Side-chain replacements in a minibinder against an SRPBCC domain protein

An exposed β-strand poses a particular chemical problem: its backbone offers hydrogen bonds that almost any other strand could satisfy, so a selective partner must also match the side chains around it. Here the site combines such a strand with neighboring loops and helices that carry both nonpolar and charged groups. The target is an SRPBCC domain-containing protein from Acidobacteriota, and the binder is an 89-residue minibinder. All structures and effects described here come from computation, and none has been measured in an experiment.

Target sequence: MSSARRVTHEYTQTNDAPPEIVFPLLCPVREADWVPGWQYKMIYSKSGVAEAGCVFTTPNGDGTETTWLVTQYDPATFRIAFSWVKPGQVAAQIAISLDKNPKGNTTALIRYTYTGLSATGNQEVERYDRKWFEHKMKGWEAAINHYLRTGKAISTAVDGLIISVSDTNPGGRKPAIPQTLLRRRTLHNQRNGQILT

Starting binder sequence: SFNNKLDINFTGEEVNLTLEVGNEEDFNQQVDALRKLVPESMLDILPPVDGIWTVIITTPREDEELLDRIVELIIDKSEEHYAEWKKRQ

The predicted pose of the binder on its target:
């Protein structure tokens, strides 16, 4: 029996709202509001949203599904944890804690632990290096902050391509959003269905 | 399903564009087109993971025209690939 590969990564991010506003967004139901292309299926939740013990699934690119379990849900301390499994491939443990920062916004500490479940899963986990993880987390940070500022997910009306934009070291400069994206951008507001002129 | 993704990350003096493509032939066409636009030193082709082919394009942050041309090329190719994929469904 070969040893399972395991890697753990942490990332600290800033969310542009107090933890009371950010914490409810860390829910599969609410992630549909701010994660571009997010799809999920709630299997069980007594409350209809994230709660300890709830189960949901997300589709993978290969037609399989990832099964998620919320293992901790504590809104009083702003702590949420998940486990997920891609069968026969990878299991992950996710812990997120939010703290108010001196500006009154949120510092979020995010920890992922990935474990290979097979020889092929071990090979996949070997590819989950720091550069890959930081890229993924920076995208997540940009998406939630865009939503917190605008009330809308980052999206564009481009068939067959999900596009996200992030800025992780601005140095006082705003990102120069490509003109192609600005020309093609479509505002999508699932909450009221209107675009203000 | 058809699941291509482009992440544009502004950091320091650079922009990192990460293109993920779920089809090898489509990916090769994207890379071939990118090679006509930027030198190889700007491209980092990663090993495929979970059926996803990835290239990272690194550009100078101040070169806004180059960034826009890269994004336009990626979008145009993705739209072509999506249209072809839809015909096969």

In the starting model, the binder's first strand pairs with the target backbone from I162 to T168. Its second helix lies against target V158, I163 and the stretch from P178 to R184, while its other strands and a loop reach target E124, K131 and H135. Every replacement is in the binder, and each variant is built from and compared with the working design, the best one so far.

1. F10→W, T11→G and E72→Y together leave the modelled interaction about as strong as before. In the first strand, tryptophan keeps the backbone bonds and side-chain contacts of F10 and extends to target I177 and P178. Position 11 only grazes the target with either residue. In the second helix, tyrosine gives up most of the contact E72 makes with target T180, and binder D76 loses its salt bridge to target R184. Gains and losses may cancel, but they cannot be separated here. The starting sequence remains the working design.

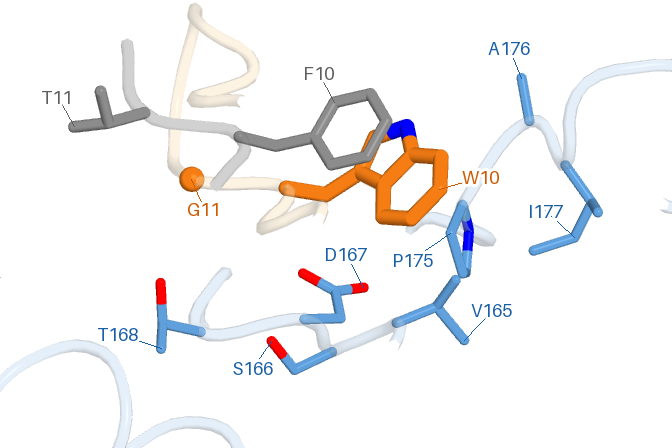
F10→W and T11→G near target V165 to T168 and P175 to I177, with old side chains in gray, new ones in orange and target residues in blue. The close-ups each come from a single predicted structure, whose polar contacts are dashed; only those that persist from model to model count as bonds in the text.

2. D7→Q, G12→P and E72→Q produce a predicted gain. In the first strand, the longer Q7 trades a hydrogen bond to target S164 for one to the backbone of G139. In the loop that follows, proline rests against target N169, replacing the glycine's backbone bonds to N169 and R173. Q72 keeps its contact with target T180 and adds a hydrogen bond to it. Elsewhere, binder L46 gains contact with target K131, while binder E13 loses its salt bridge to R173. Neutral amides may suit these uncharged partners better than carboxylates do, though this variant credits no single replacement. All three enter the working design.

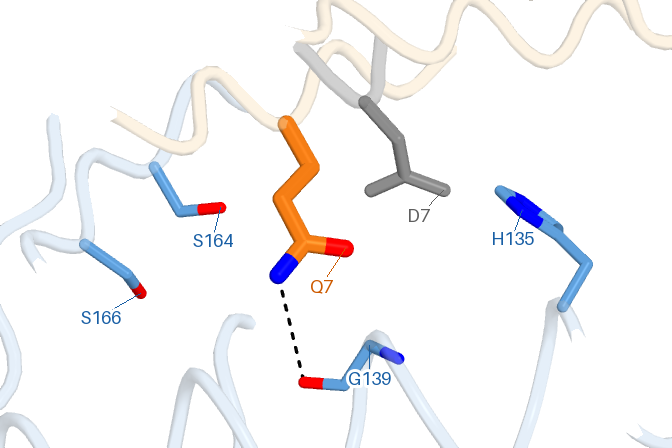
D7→Q with target H135, G139, S164 and S166.

3. P12→G ranks lower. Returning this loop position to glycine restores a backbone hydrogen bond to target N169 but removes the ring's contact with it, and binder E64 loses a salt bridge to target R173. Binder I8 and N9 recover contacts with the target strand, which is not enough to compensate. Proline probably helps by restricting the loop at the end of the paired strand, and it stays.

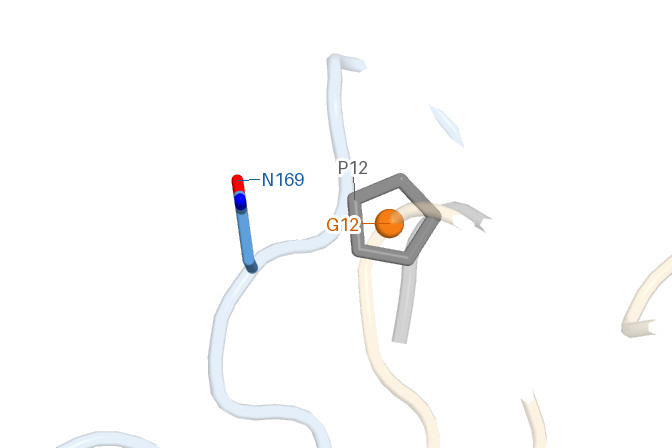
P12→G beside target N169.

4. D44→N, L46→I and I56→V are computed to be strongly unfavorable. These residues in the third and fourth strands face a target helix: D44 forms a salt bridge with K131, L46 lies against K131 and H135, and I56 touches H135. None of the new side chains holds a consistent contact. The changes look conservative, yet they remove a charge, move a branch point and shorten a side chain on the same patch. Their individual shares are unknown, and none is kept.

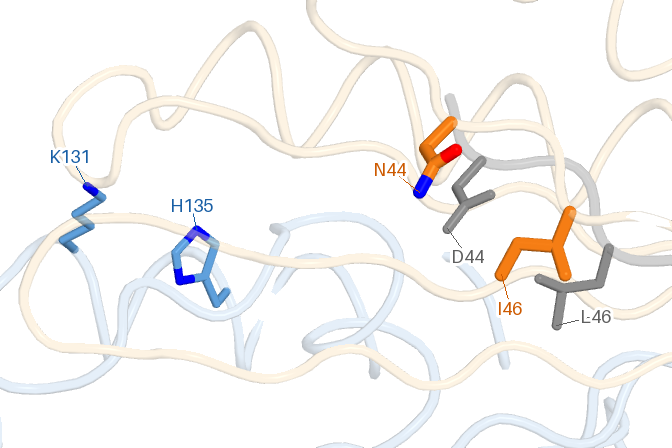
L46→I and D44→N with target K131 and H135.

5. With L6→F, the modelled interaction gets much weaker. Leucine sits in the paired first strand, bonding through its backbone to target I162 and S164 while its side chain meets L161 and I163. The phenylalanine variant cannot be placed reliably on the target, so its contacts are unknown. A rigid ring may be too bulky to fit here with the strands still aligned. L6 is retained.

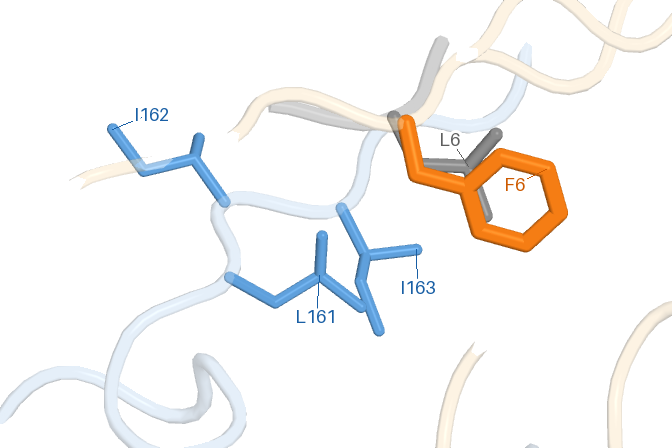
L6→F next to target L161, I162 and I163.

6. N4→Y is predicted to destabilize the complex severely. Near the start of the first strand, asparagine touches target L161 and pairs with the backbone of I162. With tyrosine, the model finds no trustworthy binding arrangement. Crowding at this end of the strand pair is a plausible cause, and the working design keeps N4.

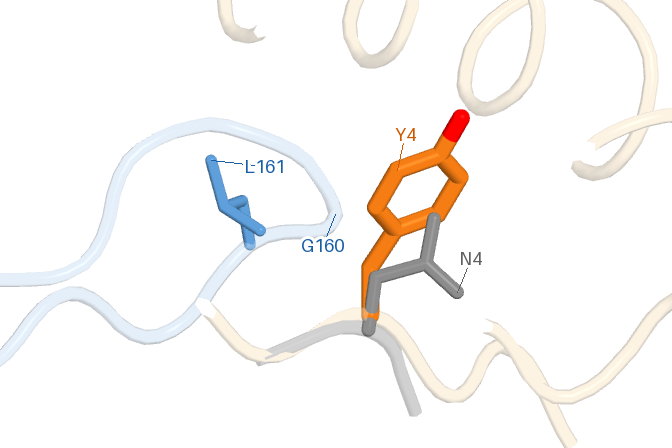
N4→Y laid onto the earlier design's pose, with target G160 and L161.

7. A large predicted loss follows D50→Y. This loop aspartate forms a salt bridge with target K86, hydrogen-bonds to Y128 and rests against it, and bonds through its backbone to E124. It also sits near the negative charge of E124, but removing that possible repulsion brings no net benefit, and the variant's position on the target becomes uncertain. Tyrosine probably cannot reproduce the short, charged side chain's interactions in the space available. D50 stays.

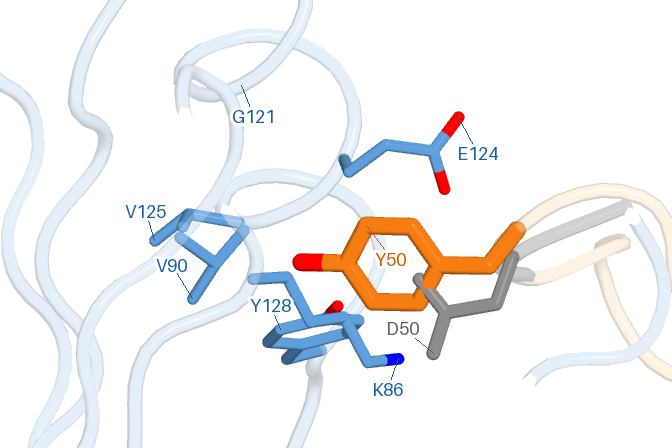
D50→Y laid onto the earlier design's pose, among target K86, V90, G121, E124, V125 and Y128.

8. K5→M makes the modelled interaction stronger. In the first strand, lysine only brushes target L161 and I162. Methionine settles against I162 and P36, and binder I8 regains contact with target V165. A flexible, uncharged side chain seems well suited to this nonpolar patch, since it can cover the surface without drawing an ammonium group out of water. M5 is carried forward.

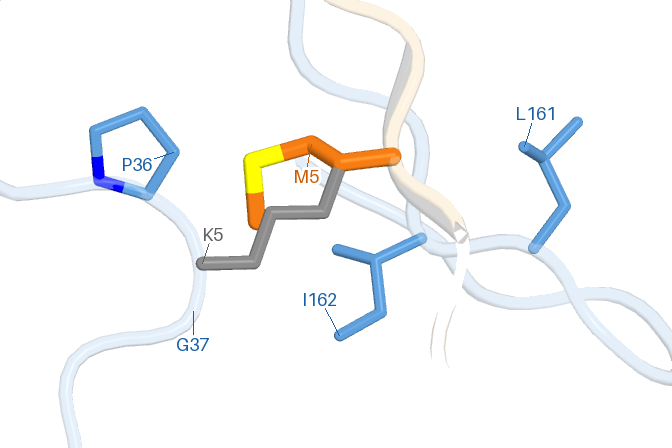
K5→M with target P36, G37, L161 and I162.

9. E62→Q makes no appreciable difference to the ranking. The glutamate, in the loop before the second helix, has only marginal contact with target R173, and glutamine has no persistent partner. Binder R61 no longer sits near the like charge of R173, but that brings no evident benefit. The charge at position 62 appears to matter little in this design, which is left unchanged.

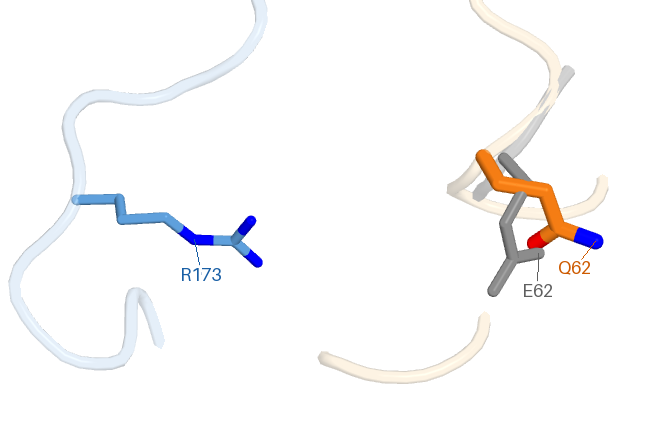
E62→Q near target R173.

10. V71→Q ranks far lower. From the second helix, valine fits against target P178 and L181, both nonpolar. The glutamine variant yields no dependable model of the complex. A longer side chain ending in an amide would probably be poorly accommodated here, with few partners for its hydrogen-bonding groups. Valine remains.

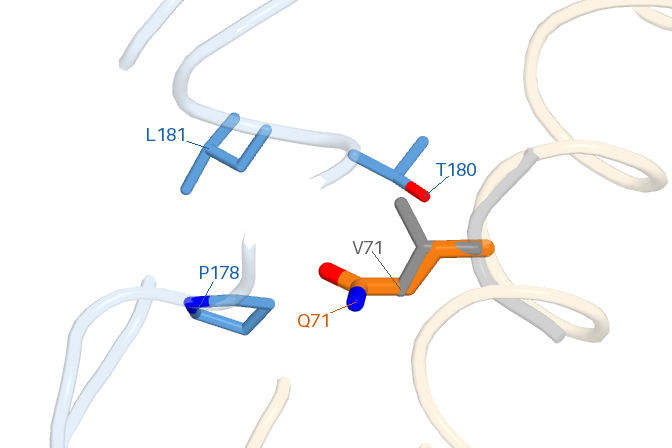
V71→Q with target P178, T180 and L181.

11. For L46→Q, the predicted loss is large. Leucine in the third strand lies against target K131 and H135, whereas glutamine keeps no stable contact. Binder Q7 also loses its hydrogen bond to target G139, and D50 loses its bond to Y128. Although lysine and histidine are polar, their carbon chain and ring face offer surfaces that a leucine can cover. This single replacement shows that position 46 matters on its own, and the failed contact of isoleucine in variant 4 suggests that shape counts as well as hydrophobicity. L46 is kept.

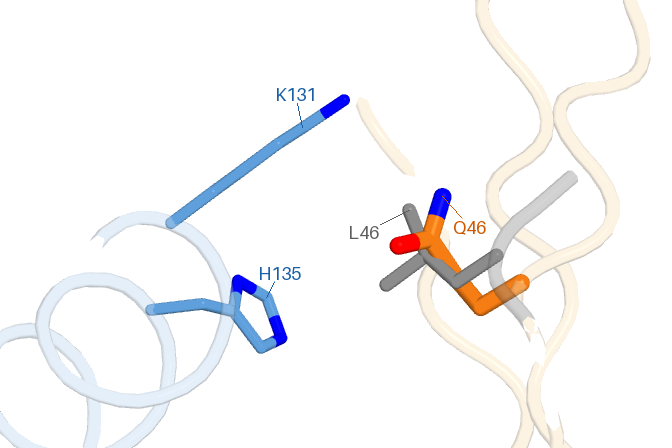
L46→Q facing target K131 and H135.

12. P48→L is computed to be highly unfavorable. This loop position keeps its backbone hydrogen bond to target R127. Nearby D50 loses its close fit against target Y128, while binder N9 gains a hydrogen bond to S166. These small shifts do not explain so large an effect. Proline may hold the loop in a shape that presents its neighbors to the target, and it stays in the working design.

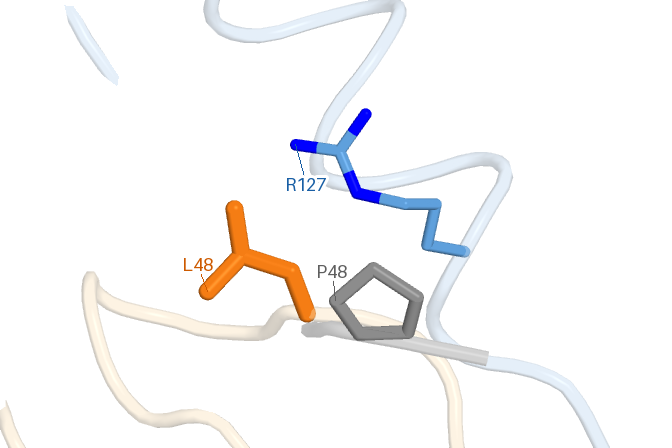
P48→L beside target R127.

13. S1→M, M5→N and F10→Y together weaken the modelled interaction. At the N-terminus, methionine loses the serine's backbone bond to target G61. N5 gives up the close contact with target P36 and I162, consistent with the nonpolar preference in variant 8. Y10 preserves the strand pairing but exchanges contact with target P175 for P178. Binder R61 and E64 also lose their contacts with the backbone of target R173 and with A176, respectively. The loss cannot be assigned to one replacement, and all three are dropped.

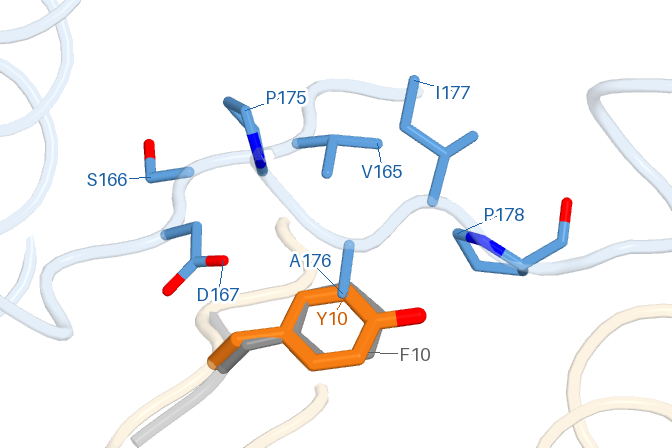
F10→Y with target V165 to D167 and P175 to P178.

14. N4→S is computed to be roughly neutral. Serine preserves the first strand's backbone pairing with target I162 and adds a backbone bond to G160, without a clear advantage. Taken with the tyrosine result, this suggests that position 4 serves mainly through its backbone and tolerates small polar side chains. The working design retains asparagine.

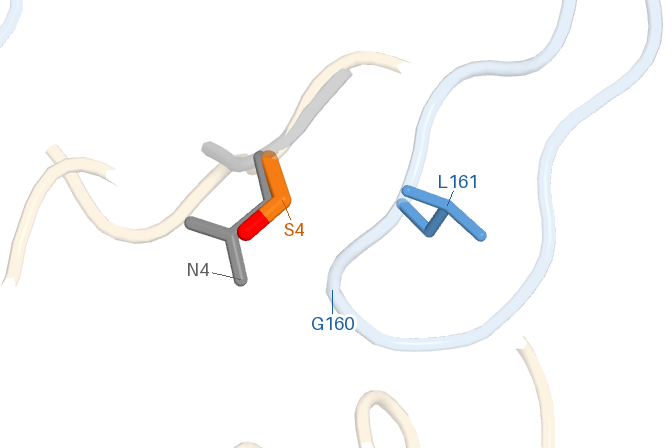
N4→S near target G160 and L161.

15. V71→Y is predicted to destabilize the complex substantially. The ring reaches target I163 and T180 and still touches L181, but the contact valine makes with P178 is gone. Along the same helix, binder D68 no longer lies against target Q179, and Q72 loses its hydrogen bond to T180. The extra bulk probably disturbs how the helix sits. Both glutamine and tyrosine are longer and more polar than valine, so a compact nonpolar residue appears to fit best, and V71 is kept.

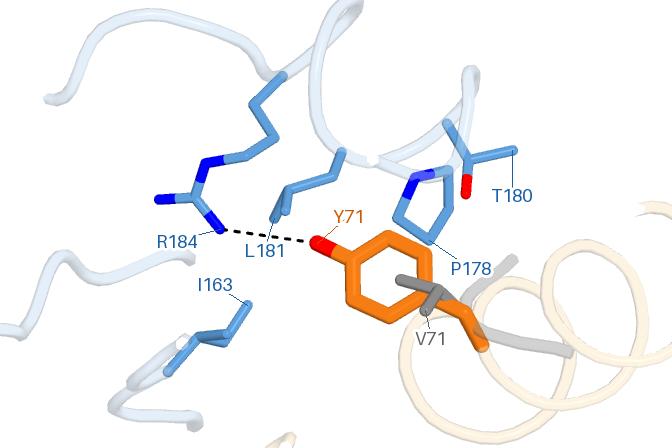
V71→Y with target I163, P178, T180, L181 and R184.

16. F10→S ranks higher. Serine keeps the first strand's backbone pairing with target S166 and T168 and its contact with D167, but gives up the ring's contacts with V165, P175 and A176. Binder R61 and E64 also lose contacts with that target loop. In exchange, binder I8 now meets target I163 and P178, and N3 touches I162. Removing the ring may let the neighboring residues settle more closely, which would fit the absence of a gain in the variants containing tryptophan or tyrosine, although those carry other replacements. S10 joins the working design.

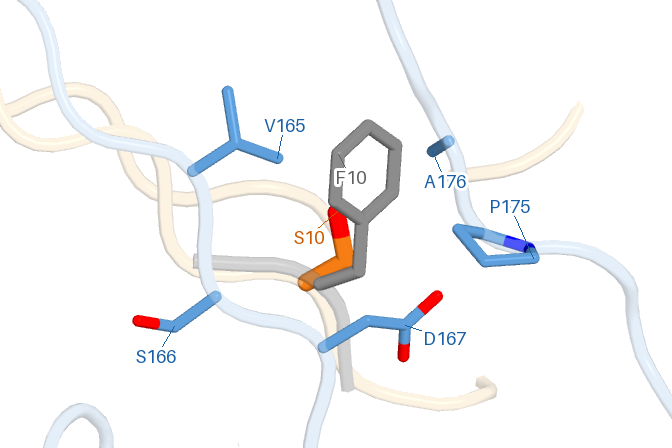
F10→S with target V165, S166, D167, P175 and A176.

The best design overall is variant 16, which carries K5→M, D7→Q, F10→S, G12→P and E72→Q. It ranks far above the starting design, and its interface is predicted with confidence.

Final binder sequence: SFNNMLQINSTPEEVNLTLEVGNEEDFNQQVDALRKLVPESMLDILPPVDGIWTVIITTPREDEELLDRIVQLIIDKSEEHYAEWKKRQ

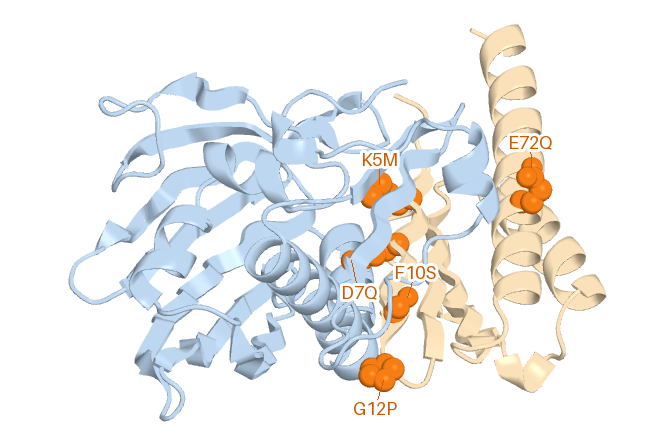
The whole final complex, with the target in pale blue, the binder in pale orange and side chains that differ from the start as orange spheres.

For this target, the predictions favor a binder strand that pairs with the backbone from G160 to T168 and carries side chains of well-matched size. That means a small polar residue at binder position 4, methionine at 5 against target P36 and I162, leucine at 6 against L161 and I163, serine at 10, and proline at 12 beside N169. Along the binder's second helix, they favor compact, nonpolar V71 against target P178 and L181, with D68 and Q72 hydrogen-bonding to T180. Q7 and Q72 are supported only as part of a combined change.

On the target's helical face, the models favor binder L46 against K131, followed by a loop with proline at 48 and aspartate at 50 near target E124 and Y128. Binder D44 and I56 are worth retaining opposite K131 and H135, though neither is tested alone, while the charge at 62 seems dispensable. The changes to avoid are aromatic rings at binder positions 4, 6, 50 and 71, glutamine in place of L46 or V71, and loss of either loop proline. Throughout, the predictions reward a side chain that lets its neighbors fit over one that simply reaches more of the target.